Client: A tyrosine on a strand, with acidic loops nearby, marks this site on the SPOR domain-containing protein from the Parcubacteria group.

The target is: MKKTEEKRVWRLEGYDTFEGGHDAFYPIEGEYESESAAQTAARQRLKKLERSQPSSSSGGQSSTGIQDRVYIVRPNGEKYRFSG

The starting minibinder is: SARREARRRLEALVAAFEGSEGTPAQGKRVLDAVHRARVDLAPGVFRSFLPRVRRKRREVRAAELRRNQ

Co-folded model of the target and the binder:
């Protein structure tokens, strides 16, 4: 909680659903000055992830969609999944 | 090209991890590097690195478990 006192920035993290748990989060480069800017970057990241993943929703084989998730990290350290 | 350079850098990093005894911390750093580079890689190239890194991480975790018995 105290590390957010220096600068009000938003960040992004990825979540590797194959790994799961605490180690599943990984950093994504970038700092943003507003939640709106972070959401825009998260949307762009999610779009790129969809192009690079072997989506399992085609052909009725799976409904899992995107294997990795994107999270927005608030200045106070709280994070939430960005869904689009 | 940037895409070719990113692939070469990741290959060196992954191969070094595969060839080492390895630690869980090293495995996490290597996996993070693959994920960070994902947007600079063709999808097939990215998907070829993941199984290699995940396999070695599993081996490293199993070896550490044996040492801590």
């Amino acid at each position: 909680m105290k590390k957010t006192e220096e600068k009000r920035v938003w960040r992004l993290e990825g979540y590797d659903t194959f790994e799961g748990g605490h180690d599943a989060f990984y950093p994504i480069e970038g700092e943003y000055e507003s939640e709106s800017a972070a959401q825009t970057a998260a949307r762009q990241r999610l779009k790129k992830l969809e192009r690079s993943q072997p989506s399992s929703s085609s052909g009725g084989q799976s409904s899992t969609g995107i294997q990795d998730r994107v999270y927005i990290v608030r200045p106070n350290g709280e994070k939430y999944r960005f869904s689009g | 090209s940037a895409r070719r350079e990113a692939r070469r850098r990741l290959e060196a990093l992954v191969a070094a991890f595969e060839g080492s005894e390895g630690t869980p911390a090293q495995g996490k750093r290597v996996l993070d590097a693959v994920h960070r580079a994902r947007v600079d890689l063709a999808p097939g190239v990215f998907r070829s690195f993941l199984p290699r890194v995940r396999r070695k991480r599993r081996e490293v975790r199993a070896a550490e478990l044996r040492r801590n018995q």

What is the evidence?

Consultant: All structures and outcomes come from a prediction model; no binding has been measured. Swapped residues are the binder's, and their partners are the target's. Each candidate is compared with the parent, the best design so far.

Client: What about D32→N/H35→R? On helix 2, D32 rests against Y26 and P27, while H35 touches Y26 and hydrogen-bonds to D16 and D68.

Consultant: The pair is predicted to be helpful and becomes the parent. The binder shifts: N32 keeps Y26, and R35 forms a salt bridge with D16 and a hydrogen bond to the D23 backbone, though binder K28 loses its backbone partners. Added positive charge probably suits these acidic loops.

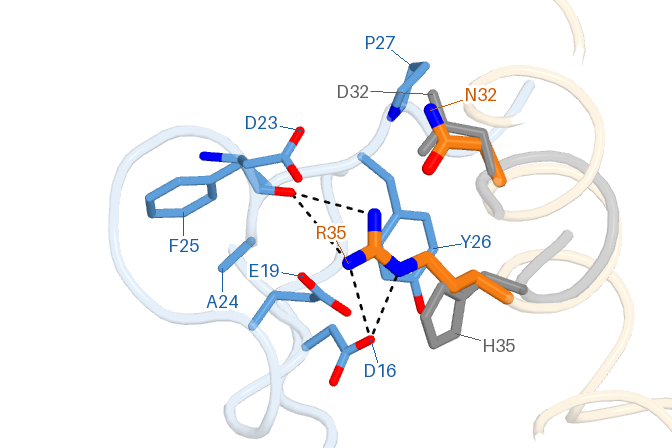
H35→R and D32→N near target D16, D23 and Y26, with old side chains gray, new ones orange and target residues blue. Throughout, dashed lines are the polar contacts of just the one model drawn; a bond that most other predictions lack is treated as absent in the text.

Client: And R35→Y/R38→K/D40→G/L41→M? R35 pairs with D16 and R38 with D68. In the following loop, D40 has no steady partner and L41 grazes S52.

Consultant: These are expected to hurt badly. No reliable pose emerges; removing both arginines may be why, but four swaps share the blame.

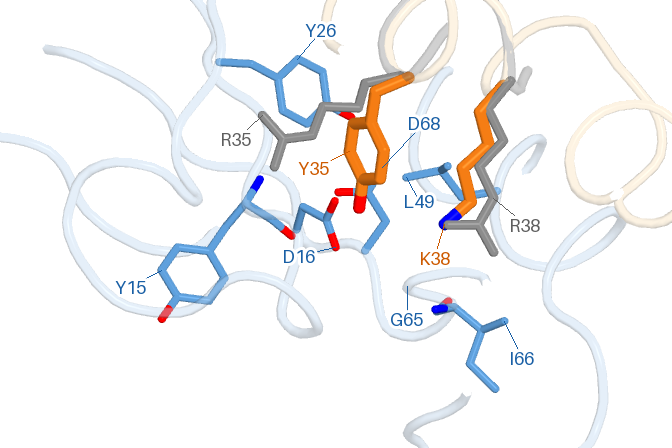
R35→Y and R38→K overlaid on the parent's pose, near target D16 and D68.

Client: Take K28→R/A33→R/R36→Y/V53→I. K28 pairs with D23, and R36 lies against Y26 and P27. A33 and V53 have no steady contacts.

Consultant: Predicted affinity rises, and all four carry forward. In a shifted pose, R28 keeps the D23 bridge and Y36 lies against I28 and E29, while R33 and I53 stay uninvolved. Tyrosine may fit better than a positive charge near target R45, though its share is unknown.

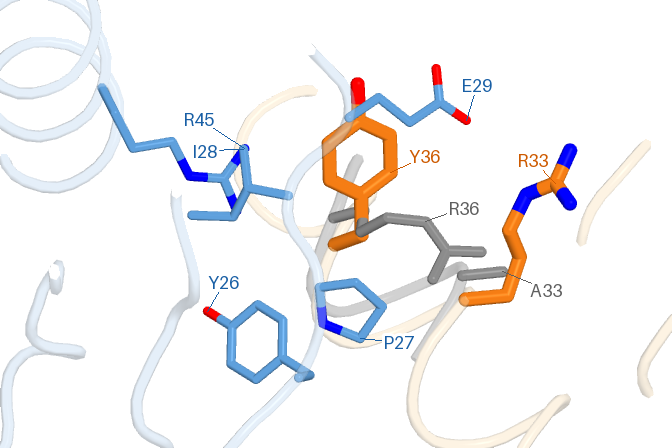
R36→Y and A33→R, with target Y26, I28, E29 and R45.

Client: How does R28→G/L50→I fare? R28 bridges to D23, and L50, on helix 3, only brushes E19.

Consultant: The predicted effect is strongly negative. The model cannot place the binder with confidence, perhaps because glycine both removes the charge and loosens helix 2.

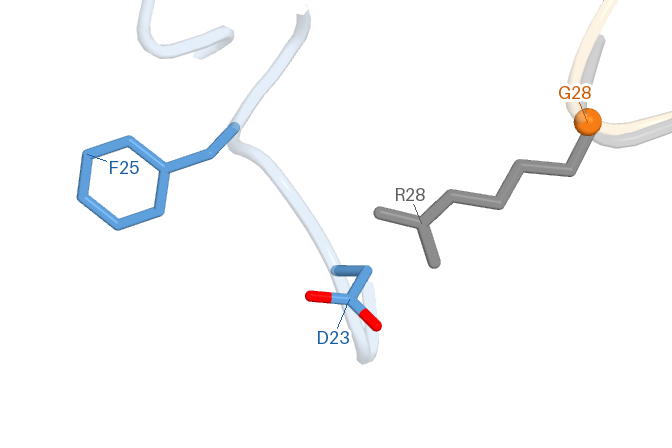
R28→G overlaid on the parent's pose, beside target D23 and F25.

Client: What of N32→S/Y36→K? N32 sits against Y26 and P27, and Y36 against I28 and E29.

Consultant: This is predicted to be very harmful. The pose becomes uncertain; serine probably covers less surface, and lysine brings positive charge back near target R45.

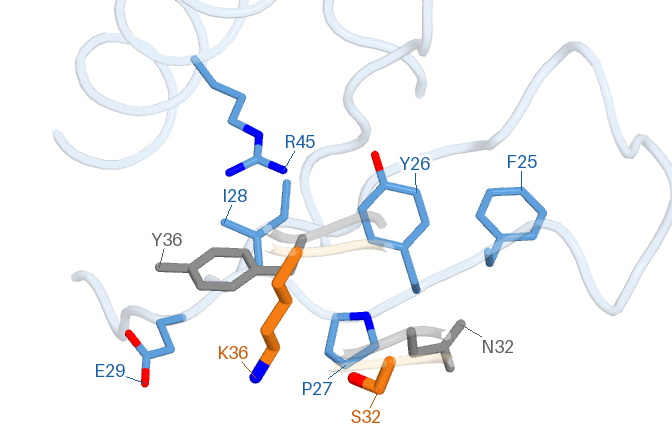
Y36→K and N32→S, with target Y26, P27, I28 and R45.

Client: And R35→Y/V39→T? R35 holds D16, and V39, in the loop, nestles against R45, K48 and L49.

Consultant: Predicted affinity falls steeply. No dependable pose remains. Tyrosine cannot form the salt bridge, and threonine puts a hydroxyl into a presumably greasy contact.

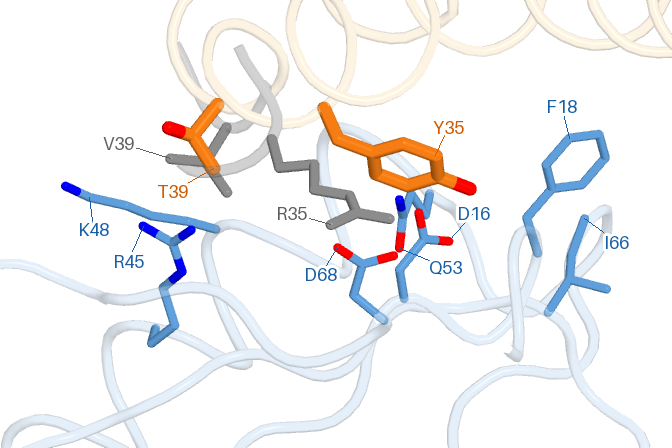
R35→Y and V39→T, with target D16, R45 and K48.

Client: Consider A15→R/P51→K, on helices 1 and 3. Neither old residue steadily touches the target.

Consultant: They are expected to help, giving a new parent. Neither new residue touches it either, although binder Y36 gains Y26. The contacts hardly explain this; replacing proline may steady helix 3.

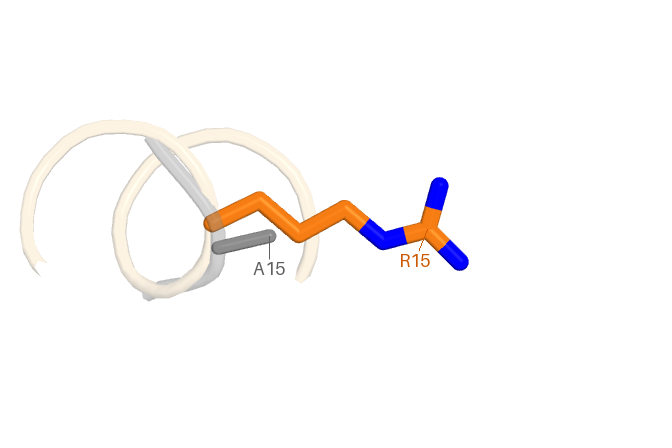
A15→R, with no target residue close enough to draw.

Client: What about R54→A/R57→K? On helix 3, R54 touches F18 and bridges to E19, while R57 bridges to D23.

Consultant: The predicted effect is negative, so the parent stands. Neither replacement keeps a steady contact, and the lost bridges are a plausible cause.

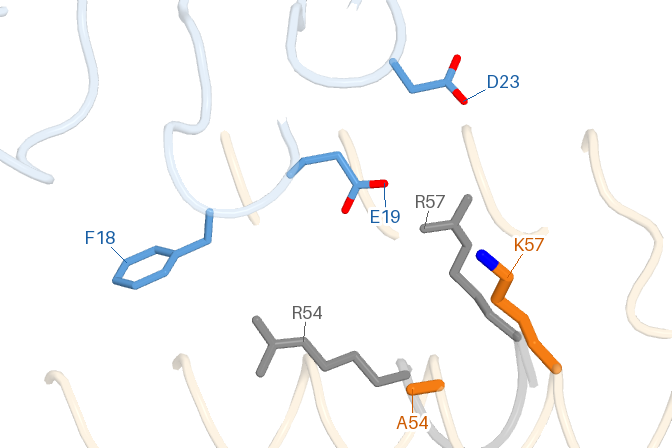
R54→A and R57→K, with target F18, E19 and D23.

Client: And R35→M/V39→A, at the contacts with D16 and with R45, K48 and L49?

Consultant: The candidate is predicted to diminish binding greatly. Its placement is unreliable. Methionine offers length without charge, and alanine probably fills less of valine's space.

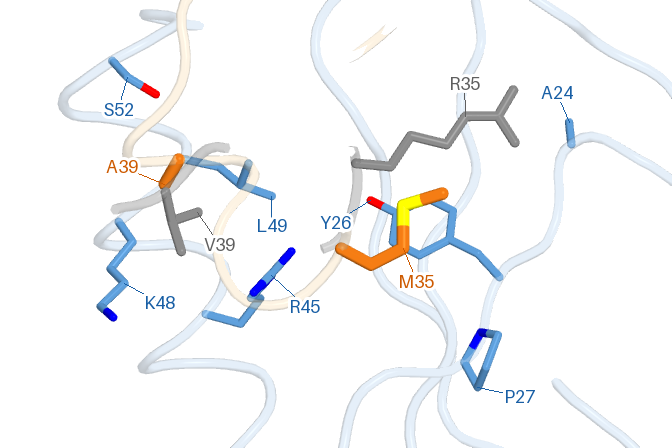
R35→M and V39→A, with target Y26, R45, K48 and L49.

Client: Take R28→T/R35→Q. These arginines pair with D23 and D16, respectively.

Consultant: Expect it to hurt severely. The model settles on no pose, suggesting that neutral polar groups cannot replace both charges.

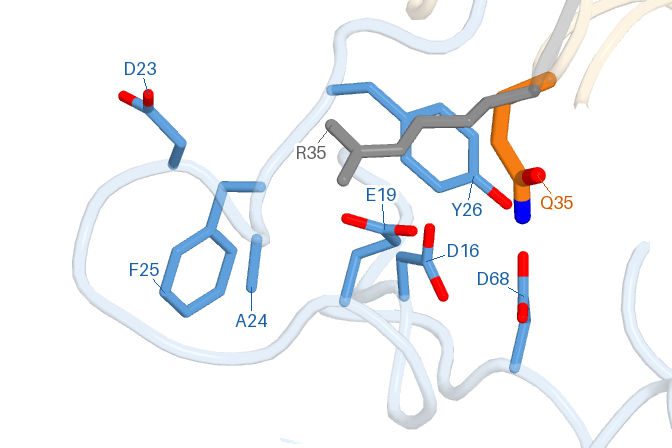
R35→Q overlaid on the parent's pose, near target D16, D23 and Y26.

Client: How about N32→Y/V39→R? N32 meets Y26 and P27, and V39 meets R45, K48 and L49.

Consultant: Predicted affinity falls sharply. There is no trustworthy pose, but tyrosine may crowd the strand, and arginine would face two positive target residues.

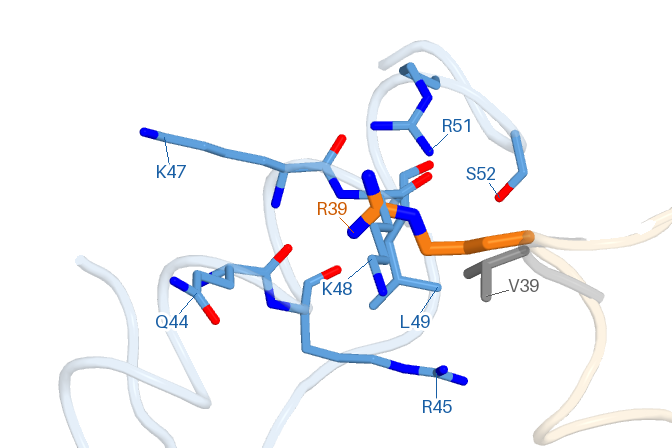
V39→R overlaid on the parent's pose, near target R45, K48 and L49.

Client: And R28→H/R38→M? R28 pairs with D23, while R38 touches Q53 and pairs with D68.

Consultant: Together they are predicted to be highly harmful. The binder finds no clear position, plausibly because methionine and mostly neutral histidine give up both salt bridges.

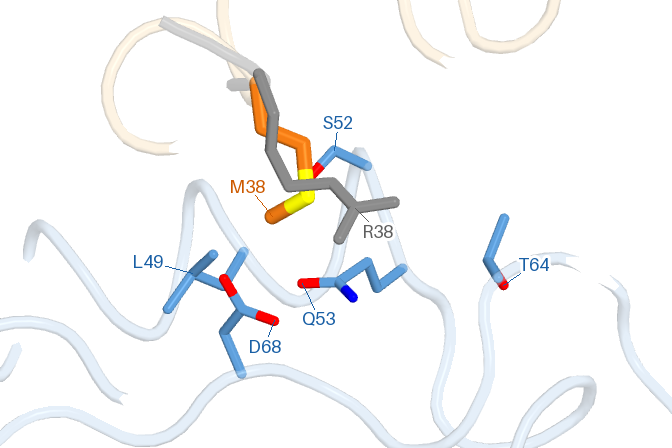
R38→M overlaid on the parent's pose, near target Q53 and D68.

Client: What of Y36→F/R54→M? Y36 touches Y26 and I28 and hydrogen-bonds to E29. R54 meets F18 and E19.

Consultant: The predicted effect is heavily negative. The pose is unresolved. Phenylalanine lacks the hydroxyl that presumably bonds to E29, though methionine also drops a charge.

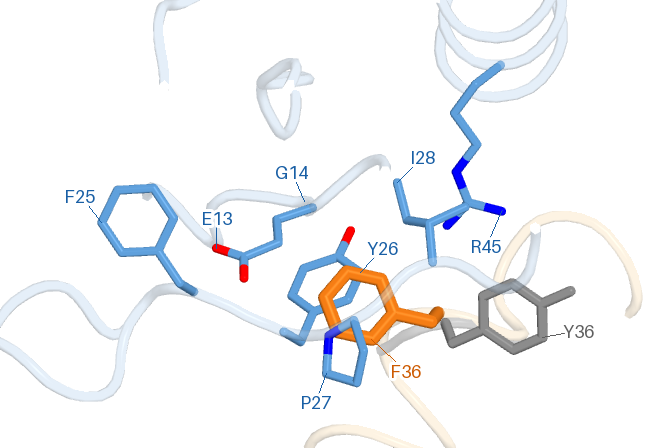
Y36→F overlaid on the parent's pose, near target Y26, I28 and R45.

Client: Consider R38→Q/V39→Q. R38 bridges to D68, and V39 leans on R45, K48 and L49.

Consultant: These are expected to hurt a great deal. No convincing complex forms; glutamine probably replaces neither the charge nor the compact nonpolar contact.

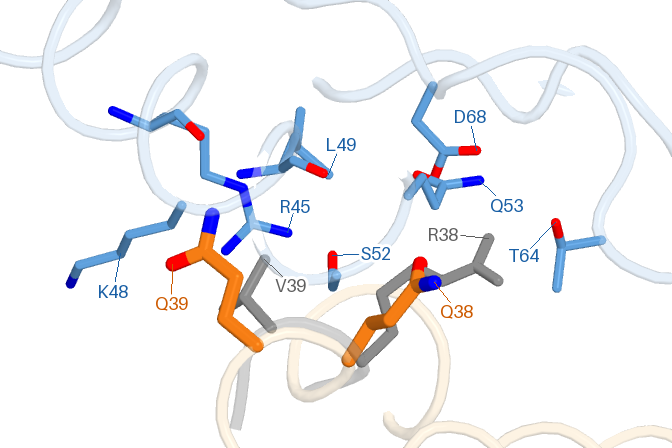
R38→Q and V39→Q overlaid on the parent's pose, near target K48, L49 and D68.

Client: And R28→K/R54→E, where the arginines pair with D23 and E19?

Consultant: This is predicted to be harmless but no real gain, so the parent stays. K28 keeps the D23 bridge, while E54 sits near the like-charged E19. The bridge from 54 therefore looks dispensable, hinting that R57 and Y36 account for more of the earlier losses involving R54.

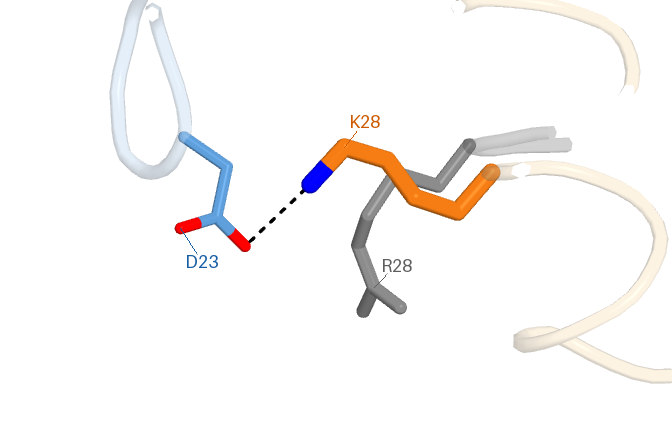
R28→K beside target D23.

Client: What about R35→E/R47→E? R35 bonds to D16 and the D23 backbone, while R47, on helix 3, skims S63.

Consultant: A large fall in affinity is predicted. The pose is lost to uncertainty, and glutamate at 35 would likely repel D16.

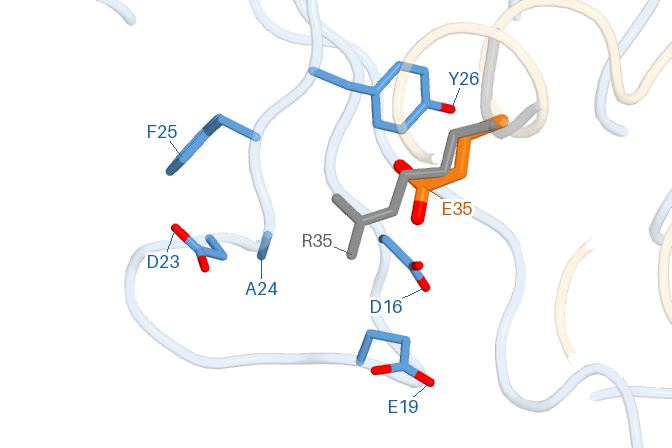
R35→E overlaid on the parent's pose, near target D16, E19 and D23.

Client: Take V34→L/L50→R, on helices 2 and 3. Neither old residue has a steady target partner.

Consultant: The pair is predicted to boost binding and becomes the parent. R50 now lies against F18, L34 makes no steady contact, and binder Y36 lets go of Y26. Arginine may favor the aromatic ring, though leucine could help the binder's own packing.

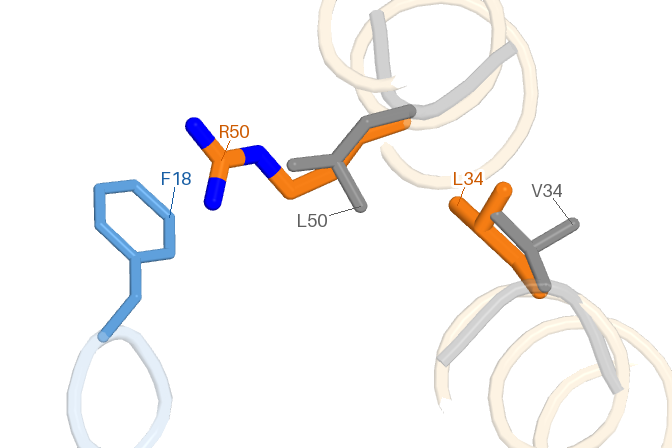
L50→R and V34→L, with target F18.

Client: And R28→F/N32→K? R28 rests on D23, and N32 on Y26 and P27.

Consultant: The predicted effect is markedly negative. The binder shifts and F28 loses D23. K32 keeps both partners and adds a hydrogen bond to the F25 backbone, which apparently cannot compensate.

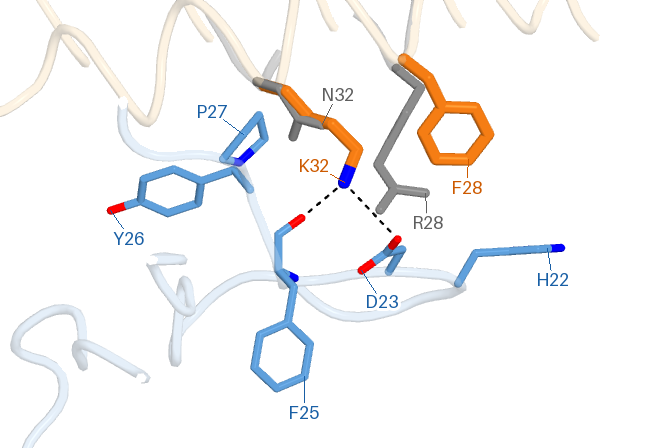
N32→K and R28→F, with target D23, F25, Y26 and P27.

Client: How does N32→I/Y36→M fare? N32 touches Y26 and P27, while Y36 touches I28 and bonds to E29 and, through its backbone, R45.

Consultant: It is predicted to be very harmful. Both replacements touch only P27, so nonpolar bulk seems a poor substitute for the lost contacts.

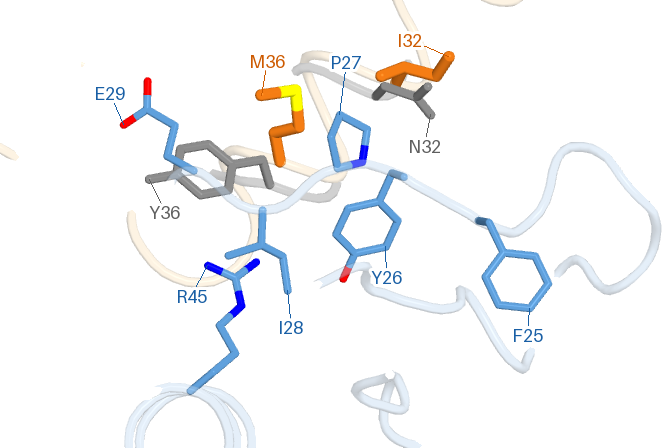
Y36→M and N32→I, with target Y26, P27, I28 and E29.

Client: Which design is best overall?

Consultant: The parent that gained V34→L/L50→R, which also carries D32→N/H35→R, K28→R/A33→R/R36→Y/V53→I and A15→R/P51→K. It is predicted to bind far better than the start, with a confidently modelled interface.

Its sequence is: SARREARRRLEALVRAFEGSEGTPAQGRRVLNRLRYARVDLAPGVFRSFRKRIRRKRREVRAAELRRNQ

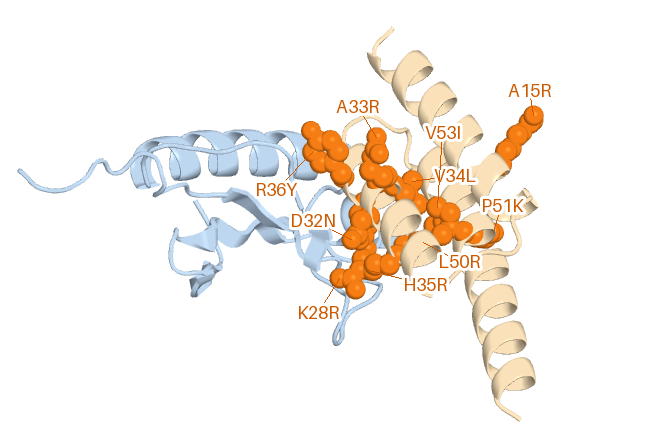
The final complex, with the target pale blue, the binder pale orange and side chains that differ from the start as orange spheres.

Client: So what does this target want?

Consultant: The predictions favor positive side chains facing its acidic loops: binder R35 at D16, R38 at D68, R57 at D23, and arginine or lysine at 28, also at D23. They favor N32 against Y26 and P27, Y36 at I28 and E29, compact V39 against R45, K48 and L49, and possibly R50 on F18. Position 54 looks more forgiving.

Since swaps always come in groups, each preference is an inference. Still, the predictions argue against neutralizing 28, 35 or 38, putting an acid at 35, removing the ring or hydroxyl at 36, or making 39 smaller, polar or charged.